# Reading a minibinder's interface with a GNAT acetyltransferase

Our target was a GNAT family N-acetyltransferase from Cytophagales. Its site combined a helical surface, rich in hydrophobic side chains, with strands and loops bearing charged and polar groups.

Target sequence: MIDTNRLSIRPLTLDQLRLHLAGGTALEDEFGALPGHREVVEPLLSILKHFTIPFLQNPNRQPLYDTIWIARDRTLNQFVADAKFKGAPDEEQTVEIGYGTYPAFQRRGYMTELVGGLVAWALKQSGVRRVTAETAVTNTASQAVLLNNGFHPFAQDEHTRWWERER

Starting minibinder, 83 residues: MKFKDMTHEQQFAVLTNLLDLIARFENGEPGEGEIIEGILDSLKLIVSDEEYDEASKKSNEEIAAYARKVALQAAISVAYQKN

This is the structural model for those sequences.
């Protein structure tokens, strides 16, 4: 459970993730939220359906690192963005994060706030001392999100920049 | 051709095939050696040469477990490549 200035950030249960993927307002109804501009589009839709949901049924799953975390603006009472860790911490105590803002809510600081909340949460967990992320070298908006959250670049190739923030 | 240079359709096909091979190993299907070689072939496309080298020295159970972690990480990277 993570609460920031504007956002309630919650991990989805397996059943709630199924509601998220089904579309319509079923997820909003589950949370008592208002309908809005939440969407799951390709390639994320297929990835969650064919990889994430089956893995969450695995008894060795790490739910908080394997599910979607969804952000709701408490004033609007609408979902505005989501993010996901790319698995449980590795042997180097590192987790990687991926994220996306729903198009109608871009450029309102929501992603900076969501990433900040998740990074702060992750770095408090036992077994996590480092959070990483990757961006396209051309995606200045996503890079700004990471810079505003104290990430610094540590590697790059022609297309991709890798970022880290340590405890 | 490395995984990151593939189209999303190609990446999805590689990941789907890899997860199928891992499931077949976990279910104990015949042809374990061939299944593991298929898993290693897929890992070679996805991970660095150094990571592949380390993985290829593991037991078959460790190879399959590592490959599952790699597949899940790679799938989410595909999902959020344009964030």
């Amino acid at each position: 459970m993570i609460d920031t200035n504007r956002l309630s950030i919650r991990p989805l249960t397996l059943d709630q993730l199924r509601l998220h993927l089904a579309g319509g307002t079923a997820l909003e109804d589950e949370f008592g939220a208002l309908p809005g501009h939440r969407e799951v589009v390709e390639p994320l839709l297929s990835i969650l359906k064919h990889f994430t949901i089956p893995f969450l049924q695995n008894p060795n799953r790490q739910p908080l690192y394997d599910t979607i975390w969804i952000a709701r603006d408490r004033t609007l009472n609408q979902f505005v963005a989501d993010a996901k860790f790319k698995g449980a911490p590795d042997e180097e105590q590192t987790v990687e994060i991926g994220y996306g803002t729903y198009p109608a809510f871009q450029r309102r600081g929501y992603m900076t706030e969501l990433v900040g909340g998740l990074v702060a949460w992750a770095l408090k967990q036992s077994g996590v001392r480092r959070v990483t992320a990757e961006t396209a070298v051309t995606n200045t908006a996503s890079q700004a999100v990471l810079l505003n959250n104290g990430f610094h670049p540590f590697a790059q190739d022609e297309h991709t920049r890798w970022w880290e923030r340590e405890r | 051709m490395k995984f990151k240079d593939m189209t999303h359709e190609q990446q999805f096909a590689v990941l789907t095939n890899l997860l199928d091979l891992i499931a077949r190993f976990e279910n104990g299907e015949p042809g374990e050696g061939e299944i593991i070689e298929g898993i290693l072939d897929s890992l070679k496309l996805i991970v660095s040469d150094e990571e592949y080298d380390e993985a290829s020295k593991k037991s078959n159970e460790e190879i399959a477990a590592y490959a599952r972690k790699v597949a899940l990480q790679a799938a989410i990277s595909v999902a959020y490549q344009k964030n």

Every structure and binding effect I describe was computed; none was measured.

Let me orient you. At the start, binder helices 1 and 4 lay against the target's helical surface around Ile47 and Phe51. Helix 4 continued past target Lys84 and Lys86, and binder Tyr80, in the tail beyond it, reached target Asp82. Mutations always refer to the binder, and each variant was built on and compared with the best design so far, which I call the reference.

## Helix 4 and the tail

My guess from the prediction was that Ile76Phe+Tyr80Phe+Asn83Ser weakened binding. Binder Ile76 had rested against target Lys84 and Lys86, the binder's Tyr80 had hydrogen-bonded to target Asp82, and its Asn83 had made backbone hydrogen bonds with target Asn139 and Ser142. The variant could not be placed reliably. Losing the tyrosine hydroxyl may have mattered, but I could not separate the three mutations.

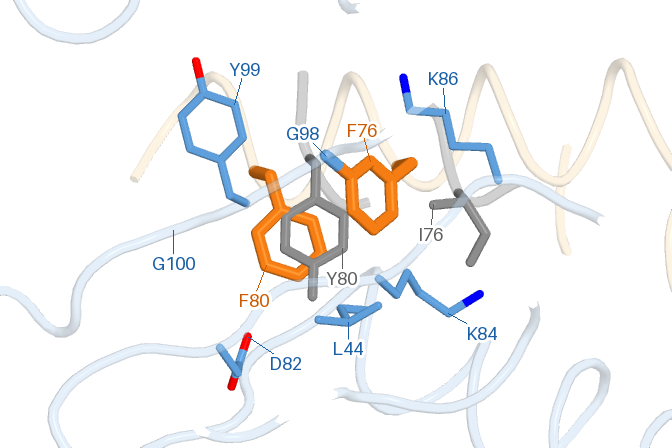
Tyr80Phe and Ile76Phe near target Asp82, Lys84, Lys86 and Tyr99, with old side chains gray, new ones orange and target residues blue. Each close-up shows one of several predicted models, with close polar atoms joined by dashes; the description keeps to bonds found in a majority of the models.

Introducing Ala79Glu+Asn83Asp greatly decreased predicted affinity. Binder Ala79 had nestled against target Leu44 and Ile47, plausibly a poor home for a larger, charged glutamate. The aspartate added another charge where binder Asn83 had touched target Tyr99. There was no dependable structure to check either idea against.

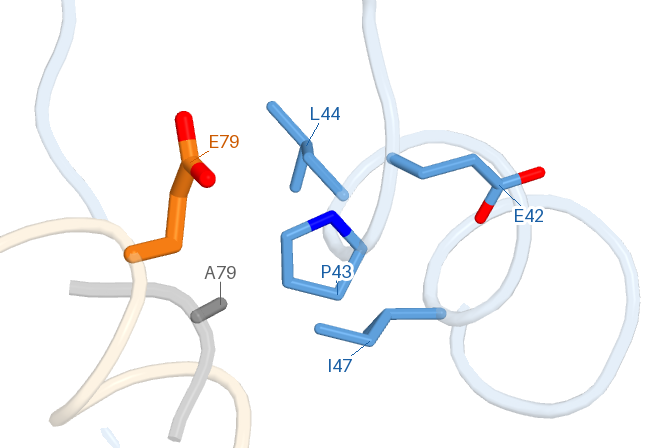
Ala79Glu beside target Glu42, Pro43, Leu44 and Ile47.

Looking at Ala71Trp+Gln73Asp+Lys82Gly, the computed verdict was strongly favorable. Binder Ala71 had lacked a steady partner, whereas tryptophan reached target Ser46, Ile47 and Phe51. Binder Asp73 only grazed target Lys86, and the new glycine brushed target Tyr99 and Met111.

The binder also shifted: its Lys4 and Asp5 gained hydrogen bonds to target Thr160 and His159, respectively, while its Phe12 left target Ser46, Ile47 and His50. Burying a broad aromatic ring was an attractive explanation, although no variant isolated it. All three mutations entered the new reference.

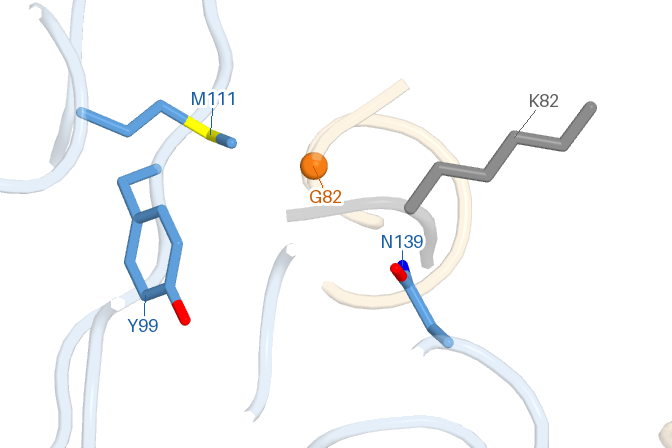
Lys82Gly near target Tyr99, Met111 and Asn139, with the old binder laid onto the new pose.

My reading of the prediction was that Trp71Asp+Ile76Gly+Ser77Arg weakened binding severely. It removed the tryptophan ring, the isoleucine lying against target Ile47, Lys84 and Lys86, and the serine that hydrogen-bonded to target Lys86 and Glu134. No trustworthy arrangement emerged. Glycine may also have loosened the helix.

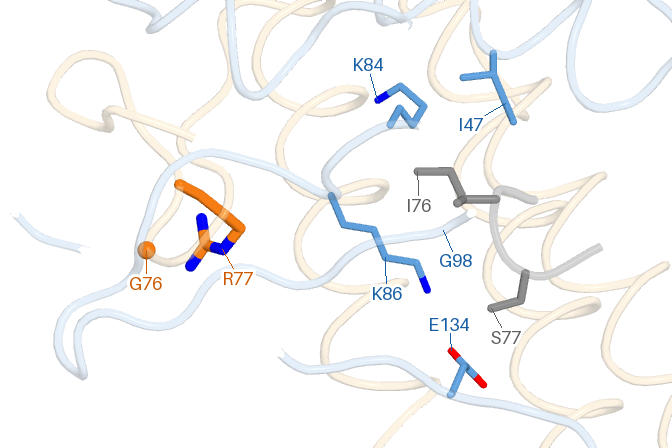
Ser77Arg and Ile76Gly near target Ile47, Lys84, Lys86 and Glu134, with the variant laid onto the earlier design's pose.

## Around target Pro43 and His159

Introducing Leu15His+Val78Glu+Ala79Gly sharply lowered modelled affinity. All three original side chains had touched target Pro43, the leucine only lightly, and the alanine had also met target Leu44. The variant's placement was uncertain, but I suspected that this nonpolar patch was poorly served by polar groups and a missing methyl.

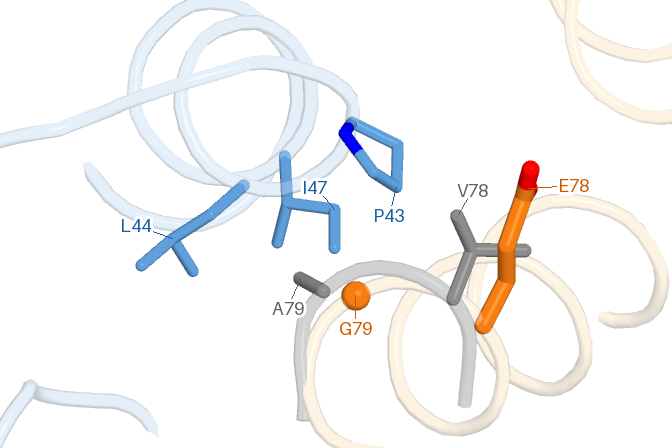
Ala79Gly and Val78Glu beside target Pro43, Leu44 and Ile47.

For Asp5Ser+Ala79Ile+Tyr80Ala, the predicted verdict was strongly unfavorable. Serine lost the hydrogen bond to target His159, while isoleucine kept the contacts with target Pro43 and Leu44. Binder Tyr80 had filled a pocket lined by target Leu44, Asp82, Ala83, Lys84, Gly98 and Tyr99; alanine touched only target Glu134. Emptying that pocket seemed the likeliest cost, though contacts elsewhere rearranged too.

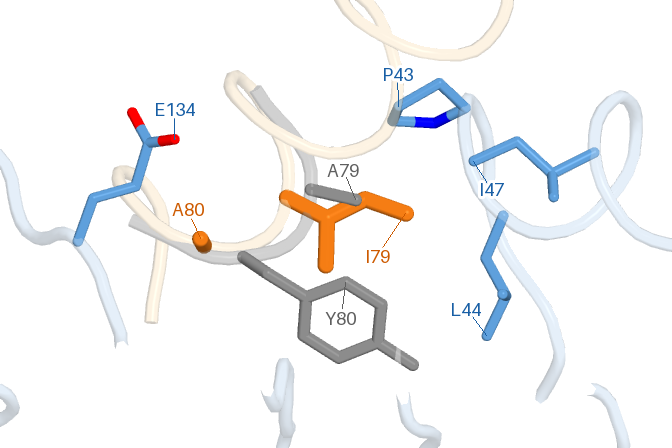
Tyr80Ala and Ala79Ile with target Pro43, Leu44, Ile47 and Glu134, the old binder laid onto the new pose.

My guess, going by the computation, was that Lys4His weakened binding. Here we had a single mutation. Histidine still lay against target His159, but lost lysine's salt bridge to target Glu134 and hydrogen bond to target Thr160. A shorter, mostly neutral side chain probably lacked the reach and charge for that job.

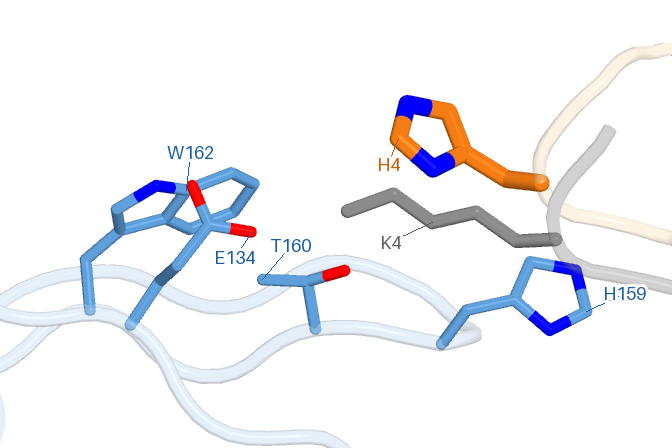
Lys4His among target Glu134, His159, Thr160 and Trp162.

## The target's helical surface and the binder's flanks

Introducing Leu15Phe+Trp71Phe+Tyr80Trp greatly reduced expected affinity. It enlarged a side chain near target Pro43, shrank the ring covering target Ile47 and Phe51, and replaced the hydrogen-bonding partner of target Asp82 with a bulkier ring. Without a reliable complex, I could only infer that aromatic character was no substitute for shape.

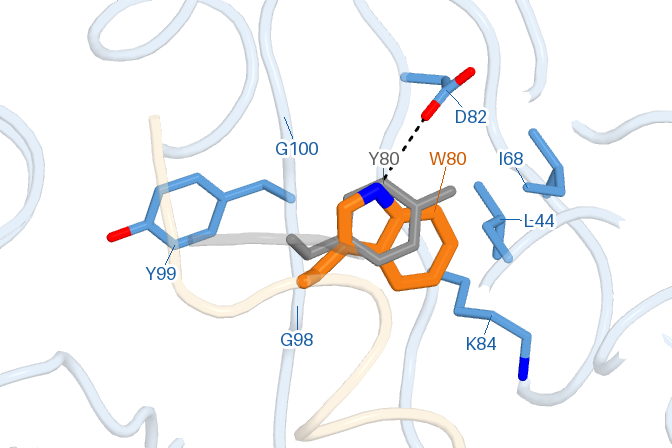
Tyr80Trp with target Leu44, Ile68, Asp82, Lys84 and Tyr99.

Looking at Leu72Ser, the modelled verdict was strongly unfavorable. Binder Leu72 had sat among target Ile47, Phe51 and Phe55, and this one change to a small polar side chain left no convincing binding mode. That suggested the leucine was a hydrophobic anchor.

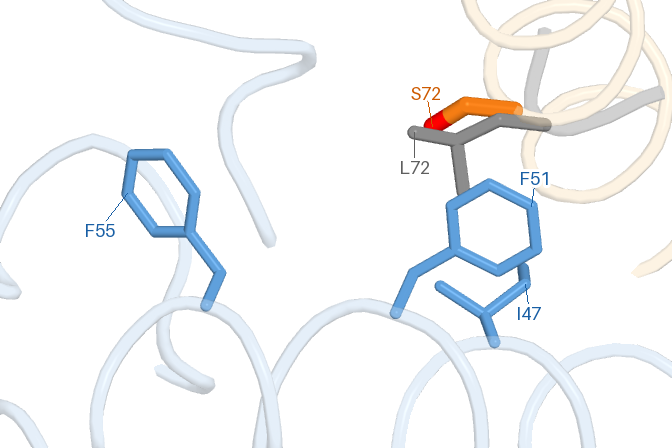
Leu72Ser facing target Ile47, Phe51 and Phe55.

My reading of the computation was that Asp5Glu+Ala23Leu strengthened binding. Glutamate kept the hydrogen bond to target His159 and added packing against it, despite approaching the like-charged target Glu158. Leucine reached target His50, where alanine had made no steady contact. Either longer side chain could have helped, and both were carried into the reference.

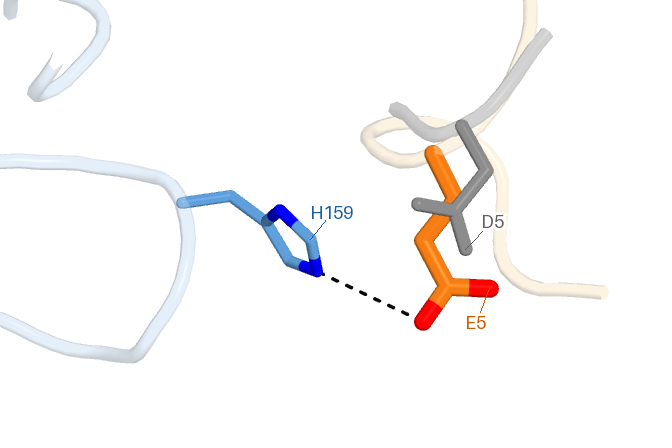
Asp5Glu beside target His159.

## The pocket at target Asp82

Introducing Trp71Ala+Tyr80Arg cut predicted affinity steeply. It removed both the ring covering target Ser46, Ile47 and Phe51 and the ring occupying the pocket. The binder could not be positioned with confidence, and this pair alone could not tell me each mutation's share.

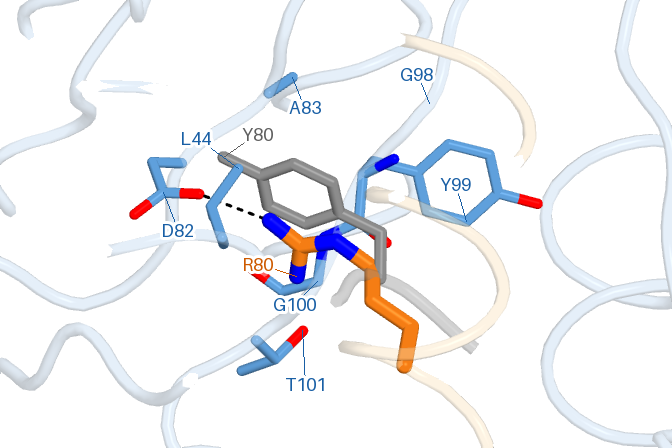
Tyr80Arg near target Leu44, Asp82, Tyr99 and Thr101.

For Tyr80Arg alone, the computed verdict was strongly unfavorable. Notice that arginine did form a salt bridge with target Asp82, and still touched target Gly98 and Tyr99. But tyrosine's packing against target Ala83 and Lys84 disappeared, and binder Leu23 and Leu72 lost target His50 and Phe55, respectively. Complementary charge apparently could not replace the ring's fit.

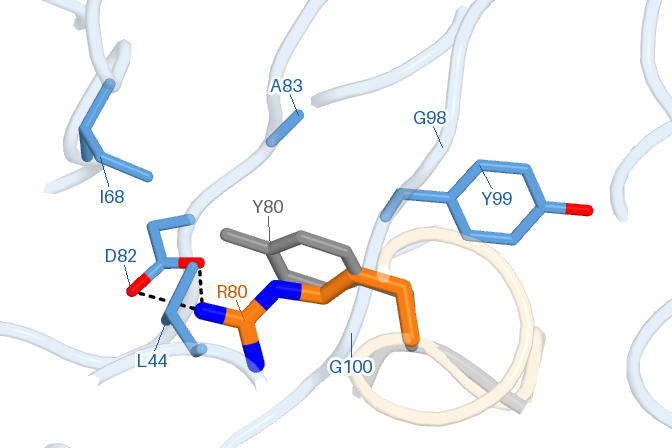
Tyr80Arg with target Ile68, Asp82, Ala83, Gly98 and Tyr99.

My guess from the modelling was that Leu72Tyr+Ile76Leu+Tyr80Ile weakened binding greatly. The new tyrosine gave up target Phe55 while hydrogen-bonding to target Lys84 and the Lys86 backbone, and the new leucine added contact with target Ile47. In the pocket, isoleucine retained only target Gly98 and Tyr99. Binder Lys4 also lost its salt bridge, and binder Ser77 its bond to target Lys86. The added contacts seemingly did not repay those losses.

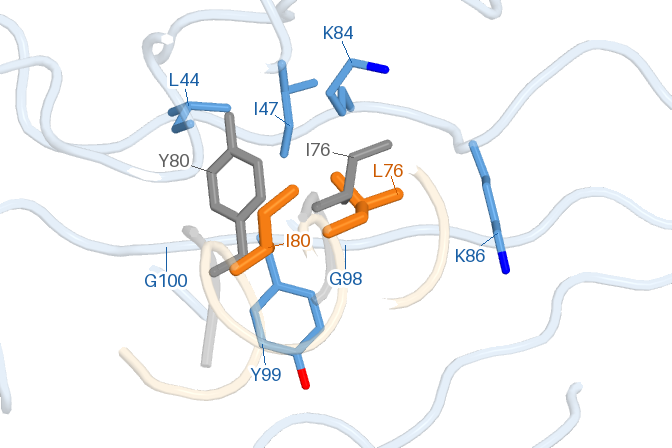
Tyr80Ile and Ile76Leu near target Ile47, Lys84, Lys86, Gly98 and Tyr99.

Introducing Glu5Asp+Leu23Gly+Tyr80Phe decreased modelled affinity. Aspartate still held target His159, but glycine lost target His50. Phenylalanine filled the pocket, even reaching target Leu44 and Ile68, yet could not hydrogen-bond to target Asp82. Both variants with phenylalanine here suffered less than those with other replacements, hinting that the ring preserved part of tyrosine's role, though accompanying mutations clouded the comparison.

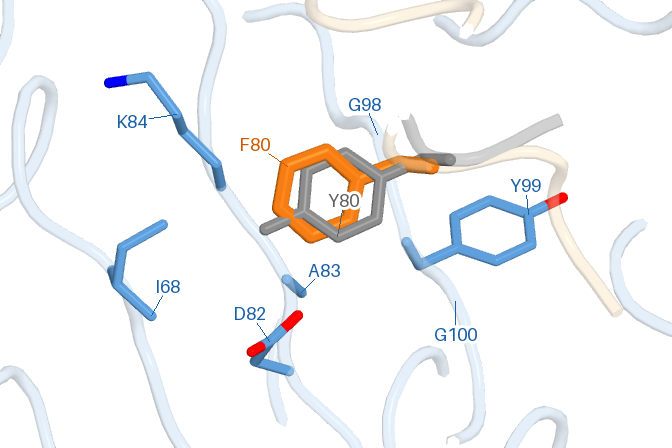
Tyr80Phe among target Ile68, Asp82, Ala83, Lys84 and Tyr99.

## Binder helix 1

Looking at Phe12Ile, the predicted verdict was favorable. In the reference, phenylalanine had touched only target Glu42. Isoleucine kept that contact and added target Pro43, against which binder Leu15 now settled too. The smaller, branched side chain probably let the helix sit more snugly, and the mutation was kept.

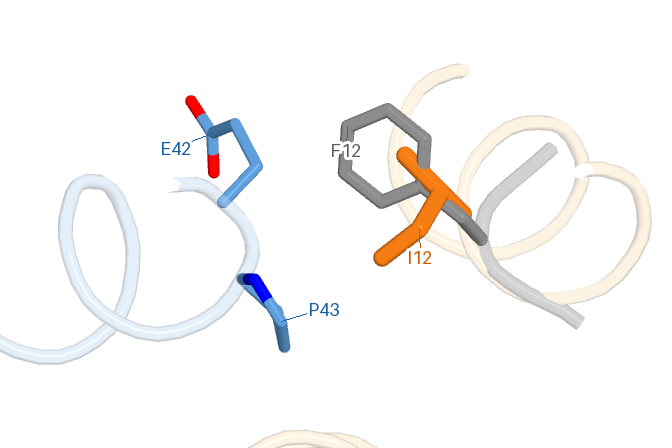
Phe12Ile beside target Glu42 and Pro43.

## What this target wanted

That last variant was the best overall, with far stronger predicted binding than the start and a confidently modelled interface. It carried Asp5Glu+Phe12Ile+Ala23Leu+Ala71Trp+Gln73Asp+Lys82Gly.

Final sequence: MKFKEMTHEQQIAVLTNLLDLILRFENGEPGEGEIIEGILDSLKLIVSDEEYDEASKKSNEEIAAYARKVWLDAAISVAYQGN

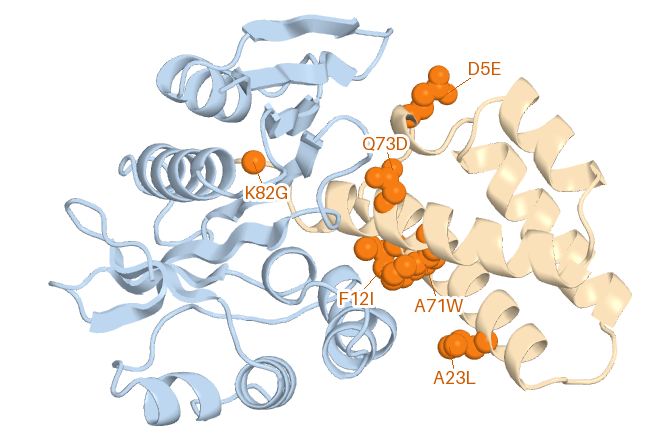
The whole final complex, target pale blue and binder pale orange, with side chains that differ from the start as orange spheres.

So what should you take away? Single mutations gave the clearest evidence. On the binder, the predictions favored Leu72 on the hydrophobic helical surface, Tyr80 filling the pocket and bonding to target Asp82, lysine at position 4 reaching target Glu134, and isoleucine at 12 against target Pro43.

With less certainty, because they changed in groups, the predictions favored binder Trp71 over target Ile47 and Phe51, binder Leu23 against target His50, and binder Glu5 at target His159. They also supported keeping the binder's nonpolar Ile76 and Val78, hydrogen-bonding Ser77 and small Ala79.

They argued against placing charged or small polar side chains on the hydrophobic patches, putting glycine in helix 4, and trading the pocket tyrosine away, even for a salt bridge.